The target is (2E,6E)-farnesyl diphosphate synthase from Rhodocollybia butyracea.

Target sequence: MDILWRDHVKCPTEDQYIAMIKNKTGSLFRILMKLMMACATERTEINFIPLVDLIGVMYQIRDDYSNLRDASYSDTKGFAEDLTEGKFSFPLVHAIRADESNQELLDIIKQRPKSPTLKQRALEYMEKQTKSFAYTVEVLRVLERRIDEEMDVLGGNPRLRKLLDKLRVTE

Starting binder: MEELIKKLKASYDKVIDKLFPDENKEIMREIAHNLLDFFVDKGIKDLDEEDIKLMVSRFEKVYKELNQ

The two are predicted to dock like this:
Amino acid sequence: MDILWRDHVKCPTEDQYIAMIKNKTGSLFRILMKLMMACATERTEINFIPLVDLIGVMYQIRDDYSNLRDASYSDTKGFAEDLTEGKFSFPLVHAIRADESNQELLDIIKQRPKSPTLKQRALEYMEKQTKSFAYTVEVLRVLERRIDEEMDVLGGNPRLRKLLDKLRVTE
Amino acid sequence: MEELIKKLKASYDKVIDKLFPDENKEIMREIAHNLLDFFVDKGIKDLDEEDIKLMVSRFEKVYKELNQ
């Protein structure tokens, strides 16, 4: 699905984006937990899948945000490489969907831009016009709270919380 | 039991290495190991040697499918 969206320059909805993450075997923790739960013969009502699905979605959205916003990504990986690759990352999906009558951002993505100037124009639109980076951080904070709730349902896990805090984006 | 859990974690790490690029791989491994320990700590099932062998076999099957 991700490759089809890039090849046809067709922006998914947020629901399609989330479904793609969940349907890919790249939700590693879901695979791990499903395999372990399939071996369980007792206390089968305890379900780890809600927790691991949230972690997988949070991780992917966090990675998408960092690709476009994190200065350390720019220093080592190249400035906003997802735009050059034509990847419909989560902040980009929000920005395109925020004003579907405006084709400017989609037209930039079609060019597979390498120019820092063209990429900066796209990022400035996303930041100032559609507020897509602020929206993405807000979604990440909601996911973090829901992850905390699911950990509490399972009896709490302070060490996992510390590990997940290492993935928290700074604005 | 501890050695068997180490084998399970090692088998899982192969899948993680395939699915995630290098940048966050170590954090993702730590999270995965914590989730395994979390599952075991709940006492959902007293895992025996046969259970862990089964889990290792299933993870290896996933790894093979990812290479296709």

All structures and binding outcomes here are computational predictions, and none comes from an assay.

## Variant 1

With Phe59Tyr, in the binder's third helix, binding is expected to be about the same. The phenylalanine lies against target Leu32 and Leu35. Tyrosine gives up Leu35, reaches Leu28 and Ile31, and hydrogen-bonds to the Leu32 backbone, apparently an even trade. The starting design remains the template.

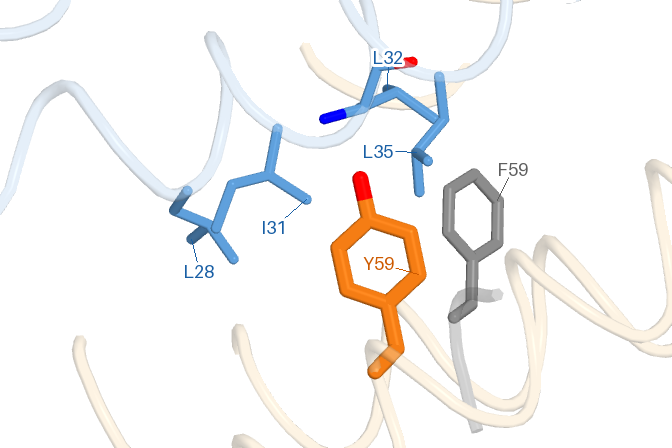
Phe59Tyr, with the old side chain in gray, the new in orange, and target Leu28, Ile31, Leu32 and Leu35 in blue. Here and below, any dashes link polar atoms that lie close in one sampled model; the description keeps to bonds found in a majority of the models.

## Variant 2

Asn24His + Gly43Asn, both in the second helix, is expected to be a stronger binder and becomes the template. Asn24 hydrogen-bonds to target Tyr59, whereas histidine finds no consistent partner in this model. Asn43 rests against target Thr44, where glycine only grazes Arg43. That added contact may help, but the two changes cannot be judged separately.

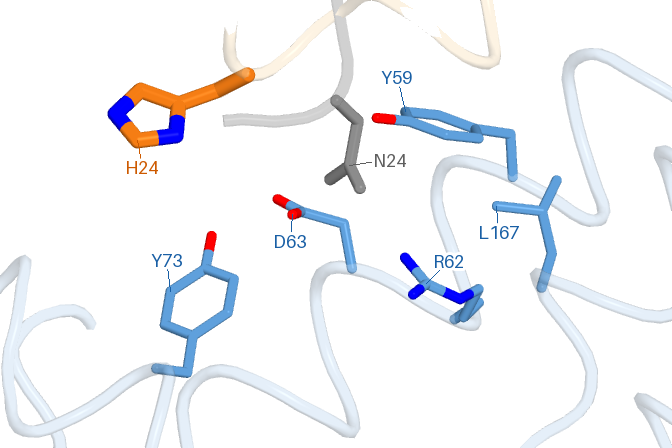
Asn24His beside target Tyr59, Arg62, Asp63, Tyr73 and Leu167.

## Variant 3

Met28Ser + Phe39Arg is expected to be a much weaker binder, and the template stays. In its second helix, Met28 meets target Phe29 and Tyr59, while Phe39 sits among Met33, Met36, Met37 and Phe48. The variant cannot be placed reliably on the target. Serine removes hydrophobic bulk and arginine brings charge to an oily site, so either could be responsible.

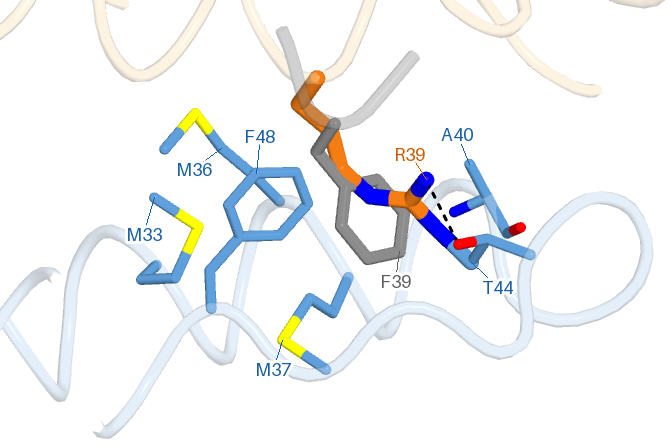
Phe39Arg with target Met33, Met36, Met37 and Phe48.

## Variant 4

A much weaker binder is also expected from Leu35Phe + Phe38Tyr, which is dropped. In the second helix, Phe35 keeps the leucine's contacts with target Phe29, Leu51, Val52 and Ile55 and adds Met33 and Leu160. Tyr38 gains a hydrogen bond to the target's Leu154 backbone but loses Leu51. The extra contacts evidently do not help, perhaps because the larger groups crowd a site that is already filled.

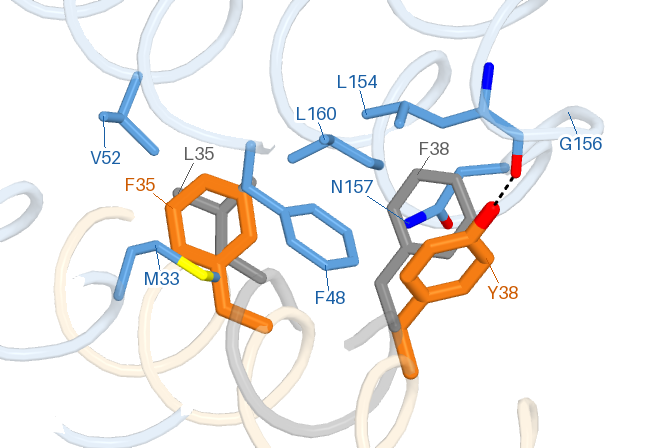
Leu35Phe + Phe38Tyr among target Met33, Phe48, Val52, Leu154 and Leu160.

## Variant 5

Leu54Phe + Met55Ile, in the third helix, is expected to bind more weakly and is not kept. Leu54 sits against target Cys39, which phenylalanine only brushes. Ile55 retains the methionine's contacts with target Met36 and Cys39 and adds Leu35. A rigid ring and a branched side chain may fit this surface less easily than the originals.

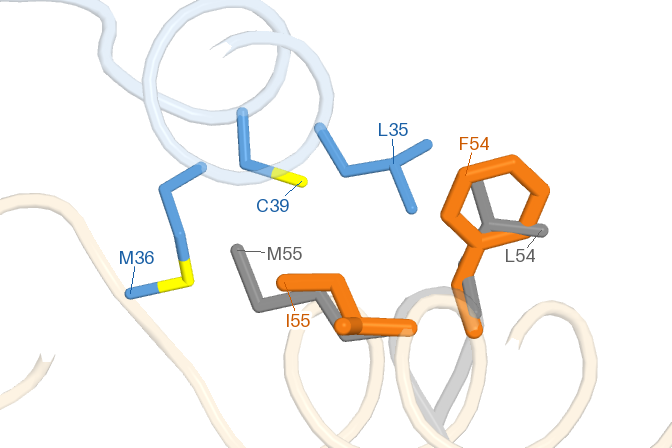
Leu54Phe + Met55Ile near target Leu35, Met36 and Cys39, with the old binder overlaid on the new pose.

## Variant 6

For Asn43Thr + Asp48Tyr the expectation is again a weaker binder, leaving the template unchanged. Threonine preserves the asparagine's contact with target Thr44. Asp48, in a binder loop, forms a salt bridge with target Arg43, and tyrosine offers no lasting contact in its place. The lost charge pair is a plausible cause, though it is not tested alone.

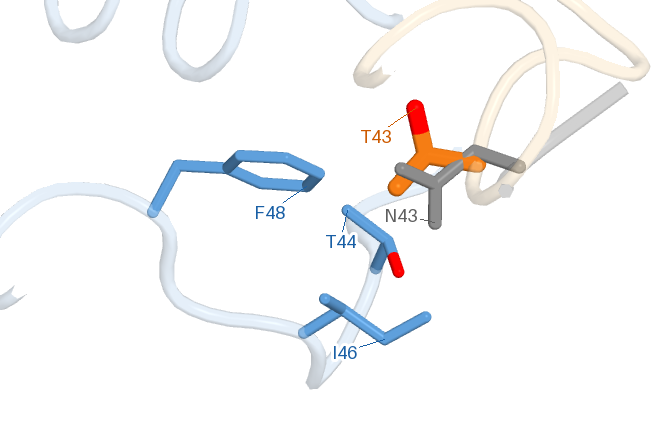
Asn43Thr beside target Thr44, Ile46 and Phe48.

## Variant 7

Leu19Ala + Ala32Val is expected to be a weaker binder and is set aside. Leu19, in the first helix, contacts target Leu32, while alanine only just reaches Leu28. In the second helix, valine meets target Phe29 as alanine does. Alanine may be too short at 19, or valine too bulky at 32.

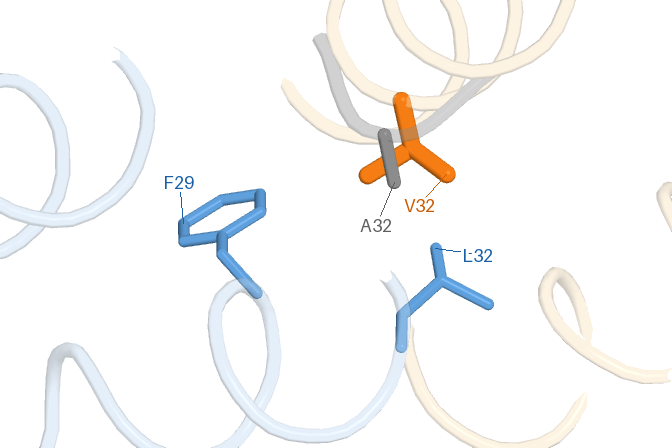
Ala32Val beside target Phe29 and Leu32.

## Variant 8

The single change Val40Pro is expected to give a much weaker binder, so valine stays. It only skims target Met36, and proline holds no contact, yet the binder shifts on the target. Proline lacks the amide hydrogen that a helix needs, so it probably distorts the second helix, which carries much of the interface.

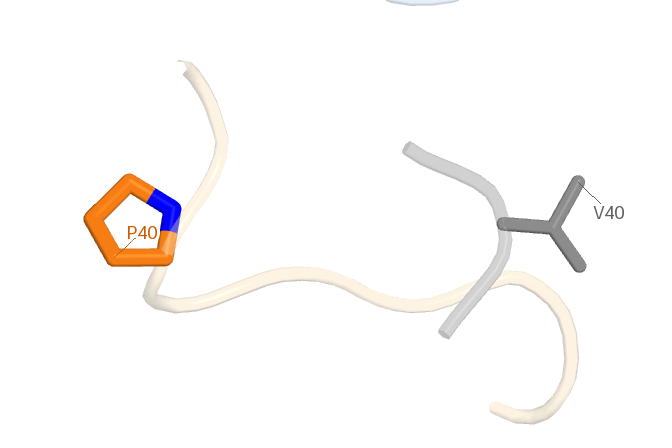
Val40Pro, with the old binder overlaid on the new pose and no target residue near enough to show.

## Variant 9

Leu36Trp + Leu54Trp is expected to bind far more weakly and goes no further. In the second helix, Trp36 exchanges the leucine's contacts with target Leu32 and Met33 for Met36. In the third, Trp54 keeps target Cys39 and adds Leu35. The surface is hydrophobic, but it may lack room for one or both indole rings.

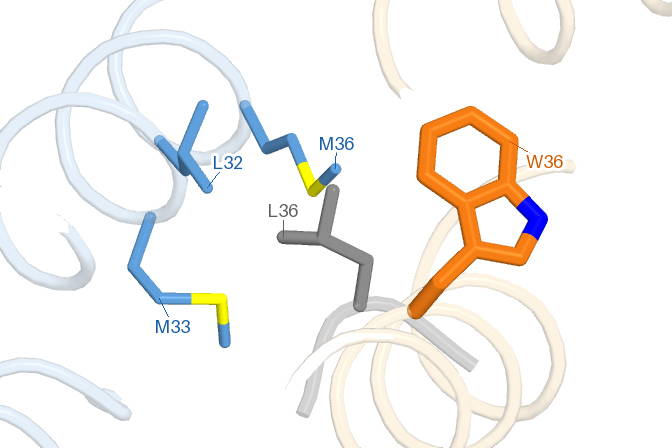
Leu36Trp against target Leu32, Met33 and Met36.

## Variant 10

With Lys42Tyr + Leu47Phe, a much weaker binder is expected, and the template holds. Lys42, late in the second helix, lies along target Phe48, whereas tyrosine meets Arg43 and Ile46. In the following loop, position 47 moves from target Ala40 to Cys39. Both rings abandon the original partners, which suggests a poorer fit.

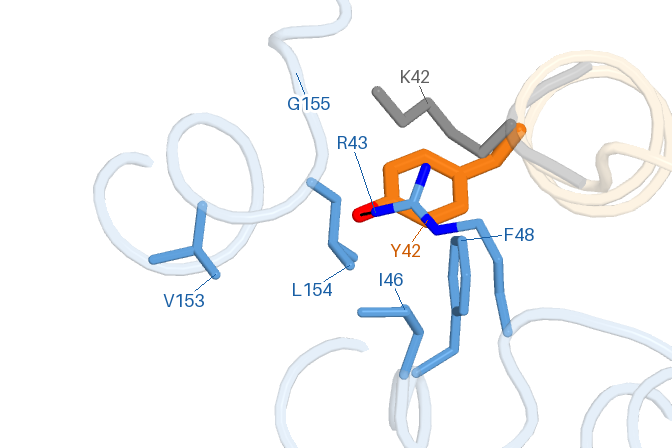
Lys42Tyr near target Arg43, Ile46, Phe48 and Leu154.

## Variant 11

Tyr12Ala + Leu36Ile is expected to be a stronger binder and is the new template. Tyr12, in the first helix, contacts target Met36, while alanine merely grazes Leu32. Ile36 takes up Met36 in place of the leucine's Leu32 and Met33. Binder Val15 and Leu19 now meet target Leu28, and Phe20 meets Tyr59. Removing the ring may let the helices settle better, though neither change is isolated.

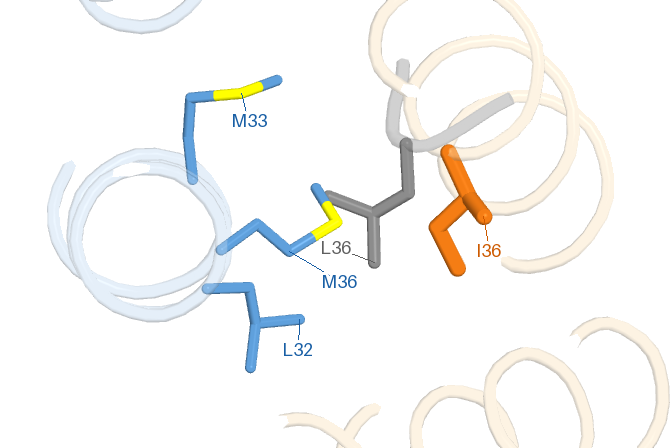
Leu36Ile against target Leu32, Met33 and Met36.

## Variant 12

Asn34Glu + Lys42Gln, in the second helix, is expected to be neither a stronger nor a weaker binder and is not adopted. Glu34 trades the asparagine's hydrogen bond to target Asn157 for a salt bridge with Arg159, while binder Glu30 switches from Arg159 to Lys166. Gln42 reproduces the lysine's contact with target Phe48 and its hydrogen bond to the Leu154 backbone, so a charge seems unnecessary there.

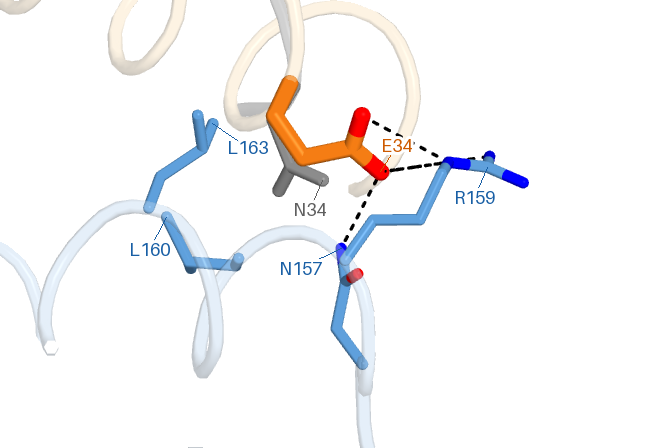
Asn34Glu with target Asn157, Arg159, Leu160 and Leu163.

## Variant 13

A weaker binder is expected from Leu8Met + Glu23Ile, so neither change carries forward. In the first helix, methionine firms up the leucine's marginal contact with target Met36. In the second, Glu23 lies just within reach of target Lys77, and isoleucine finds no partner. An exposed hydrophobic group may be the cost, but the contacts do not settle it.

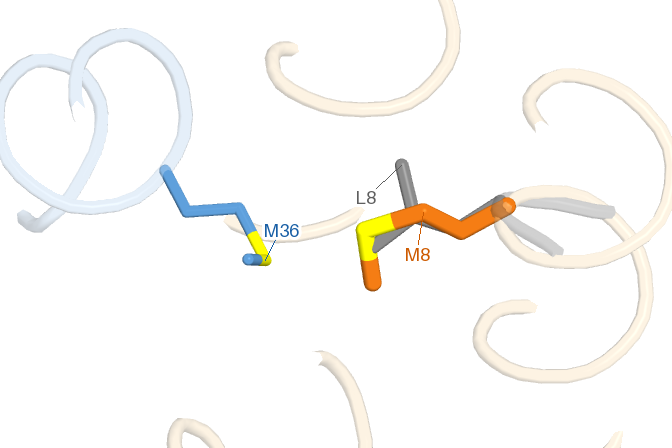
Leu8Met beside target Met36.

## Variant 14

Glu23Lys is expected to leave binding essentially unchanged, and glutamate is retained. The faint contact with target Lys77 disappears and nothing replaces it. Since even reversing the charge is tolerated, that pairing probably contributes little.

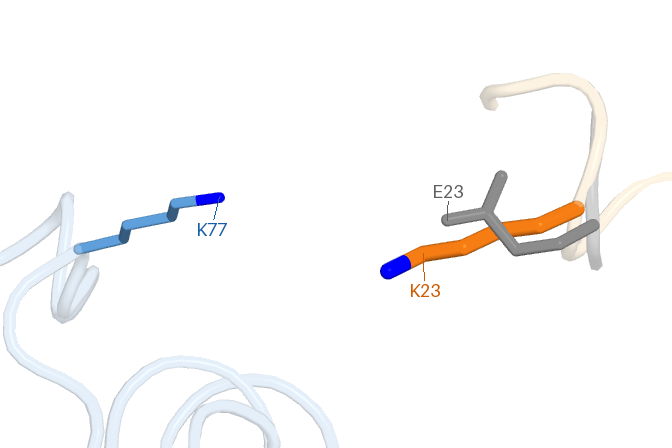
Glu23Lys near target Lys77.

## Variant 15

Leu19Val, in the first helix, is expected to be a stronger binder and takes over as the template. Both side chains contact target Leu28. Elsewhere, binder Glu30 loses its salt bridge with Arg159, and Asp51 lets go of target Ala40 and Thr41. These contacts do not explain the gain, although it belongs to this one change.

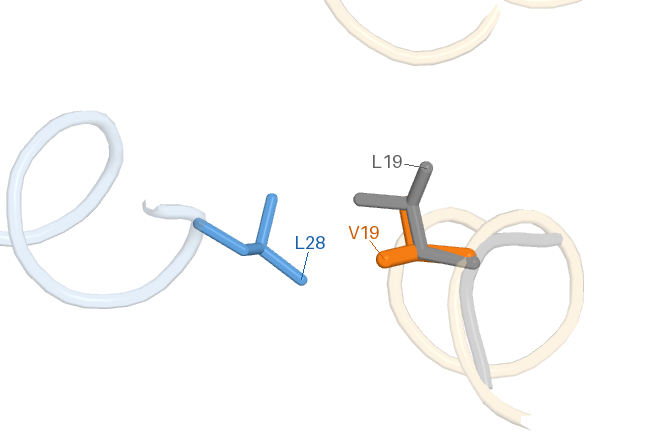
Leu19Val against target Leu28.

## Variant 16

Val15Ile + Phe59Tyr is expected to bind about as well as the template, which stands. In the first helix, isoleucine meets target Leu28 just as valine does. Binder Tyr59 keeps target Leu32 and Leu35, loses Met36, and again hydrogen-bonds to the Leu32 backbone without evident benefit.

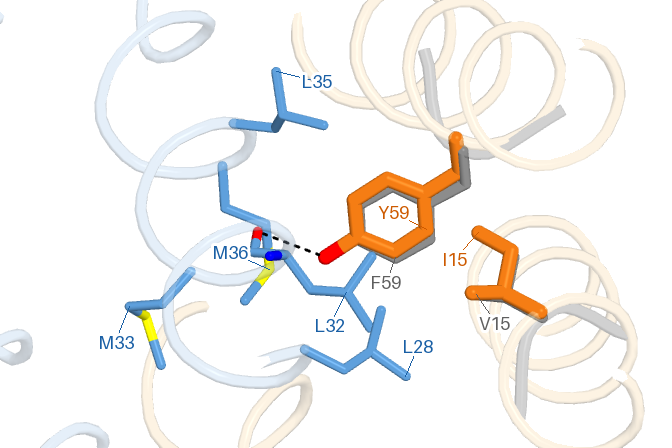
Val15Ile + Phe59Tyr with target Leu28, Leu32, Leu35 and Met36.

## The best design

Variant 15 is the best overall and is expected to be a much stronger binder than the starting design. It carries Tyr12Ala + Leu19Val + Asn24His + Leu36Ile + Gly43Asn. In its confidently modelled interface, His24 does hydrogen-bond to target Tyr59, and Glu23 pairs with Lys77.

Final binder: MEELIKKLKASADKVIDKVFPDEHKEIMREIAHNLIDFFVDKNIKDLDEEDIKLMVSRFEKVYKELNQ

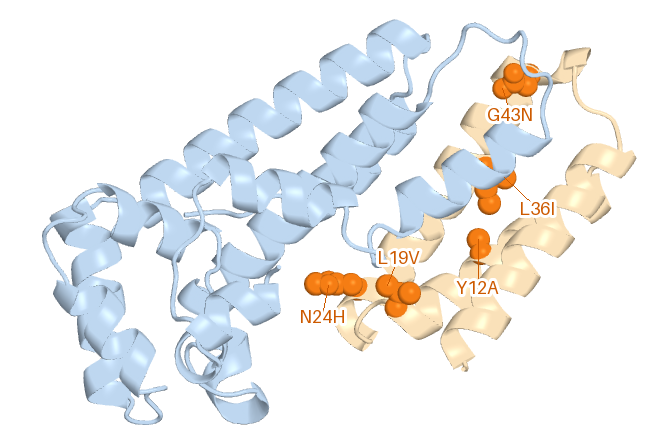
The final complex, with the target in pale blue, the binder in pale orange and the changed side chains as orange spheres.

## What the target wants

The predictions favor a closely fitted hydrophobic face centered on the binder's second helix. Met28, Ile31 and Leu35 surround target Phe29, Ile36 meets Met36, and Phe38 and Phe39 share Phe48. From the first helix, aliphatic residues at 15, 16 and 19 cover target Leu28, with valine preferred to leucine at 19. From the third, Leu54, Met55 and Phe59 cover the target's Leu32 to Cys39 stretch.

The rim allows more choice. Binder positions 34 and 42 suit polar side chains able to pair with the target's Leu154 to Arg159 segment, 23 accepts either charge, and 59 takes phenylalanine or tyrosine.

The predictions argue against proline at binder position 40. On the evidence of paired changes, they also discourage small polar or charged residues at 28 and 39, removing Asp48, and larger aromatics at 35, 36, 38, 42, 47 and 54. Fit appears to matter more to this target than added bulk or extra contacts.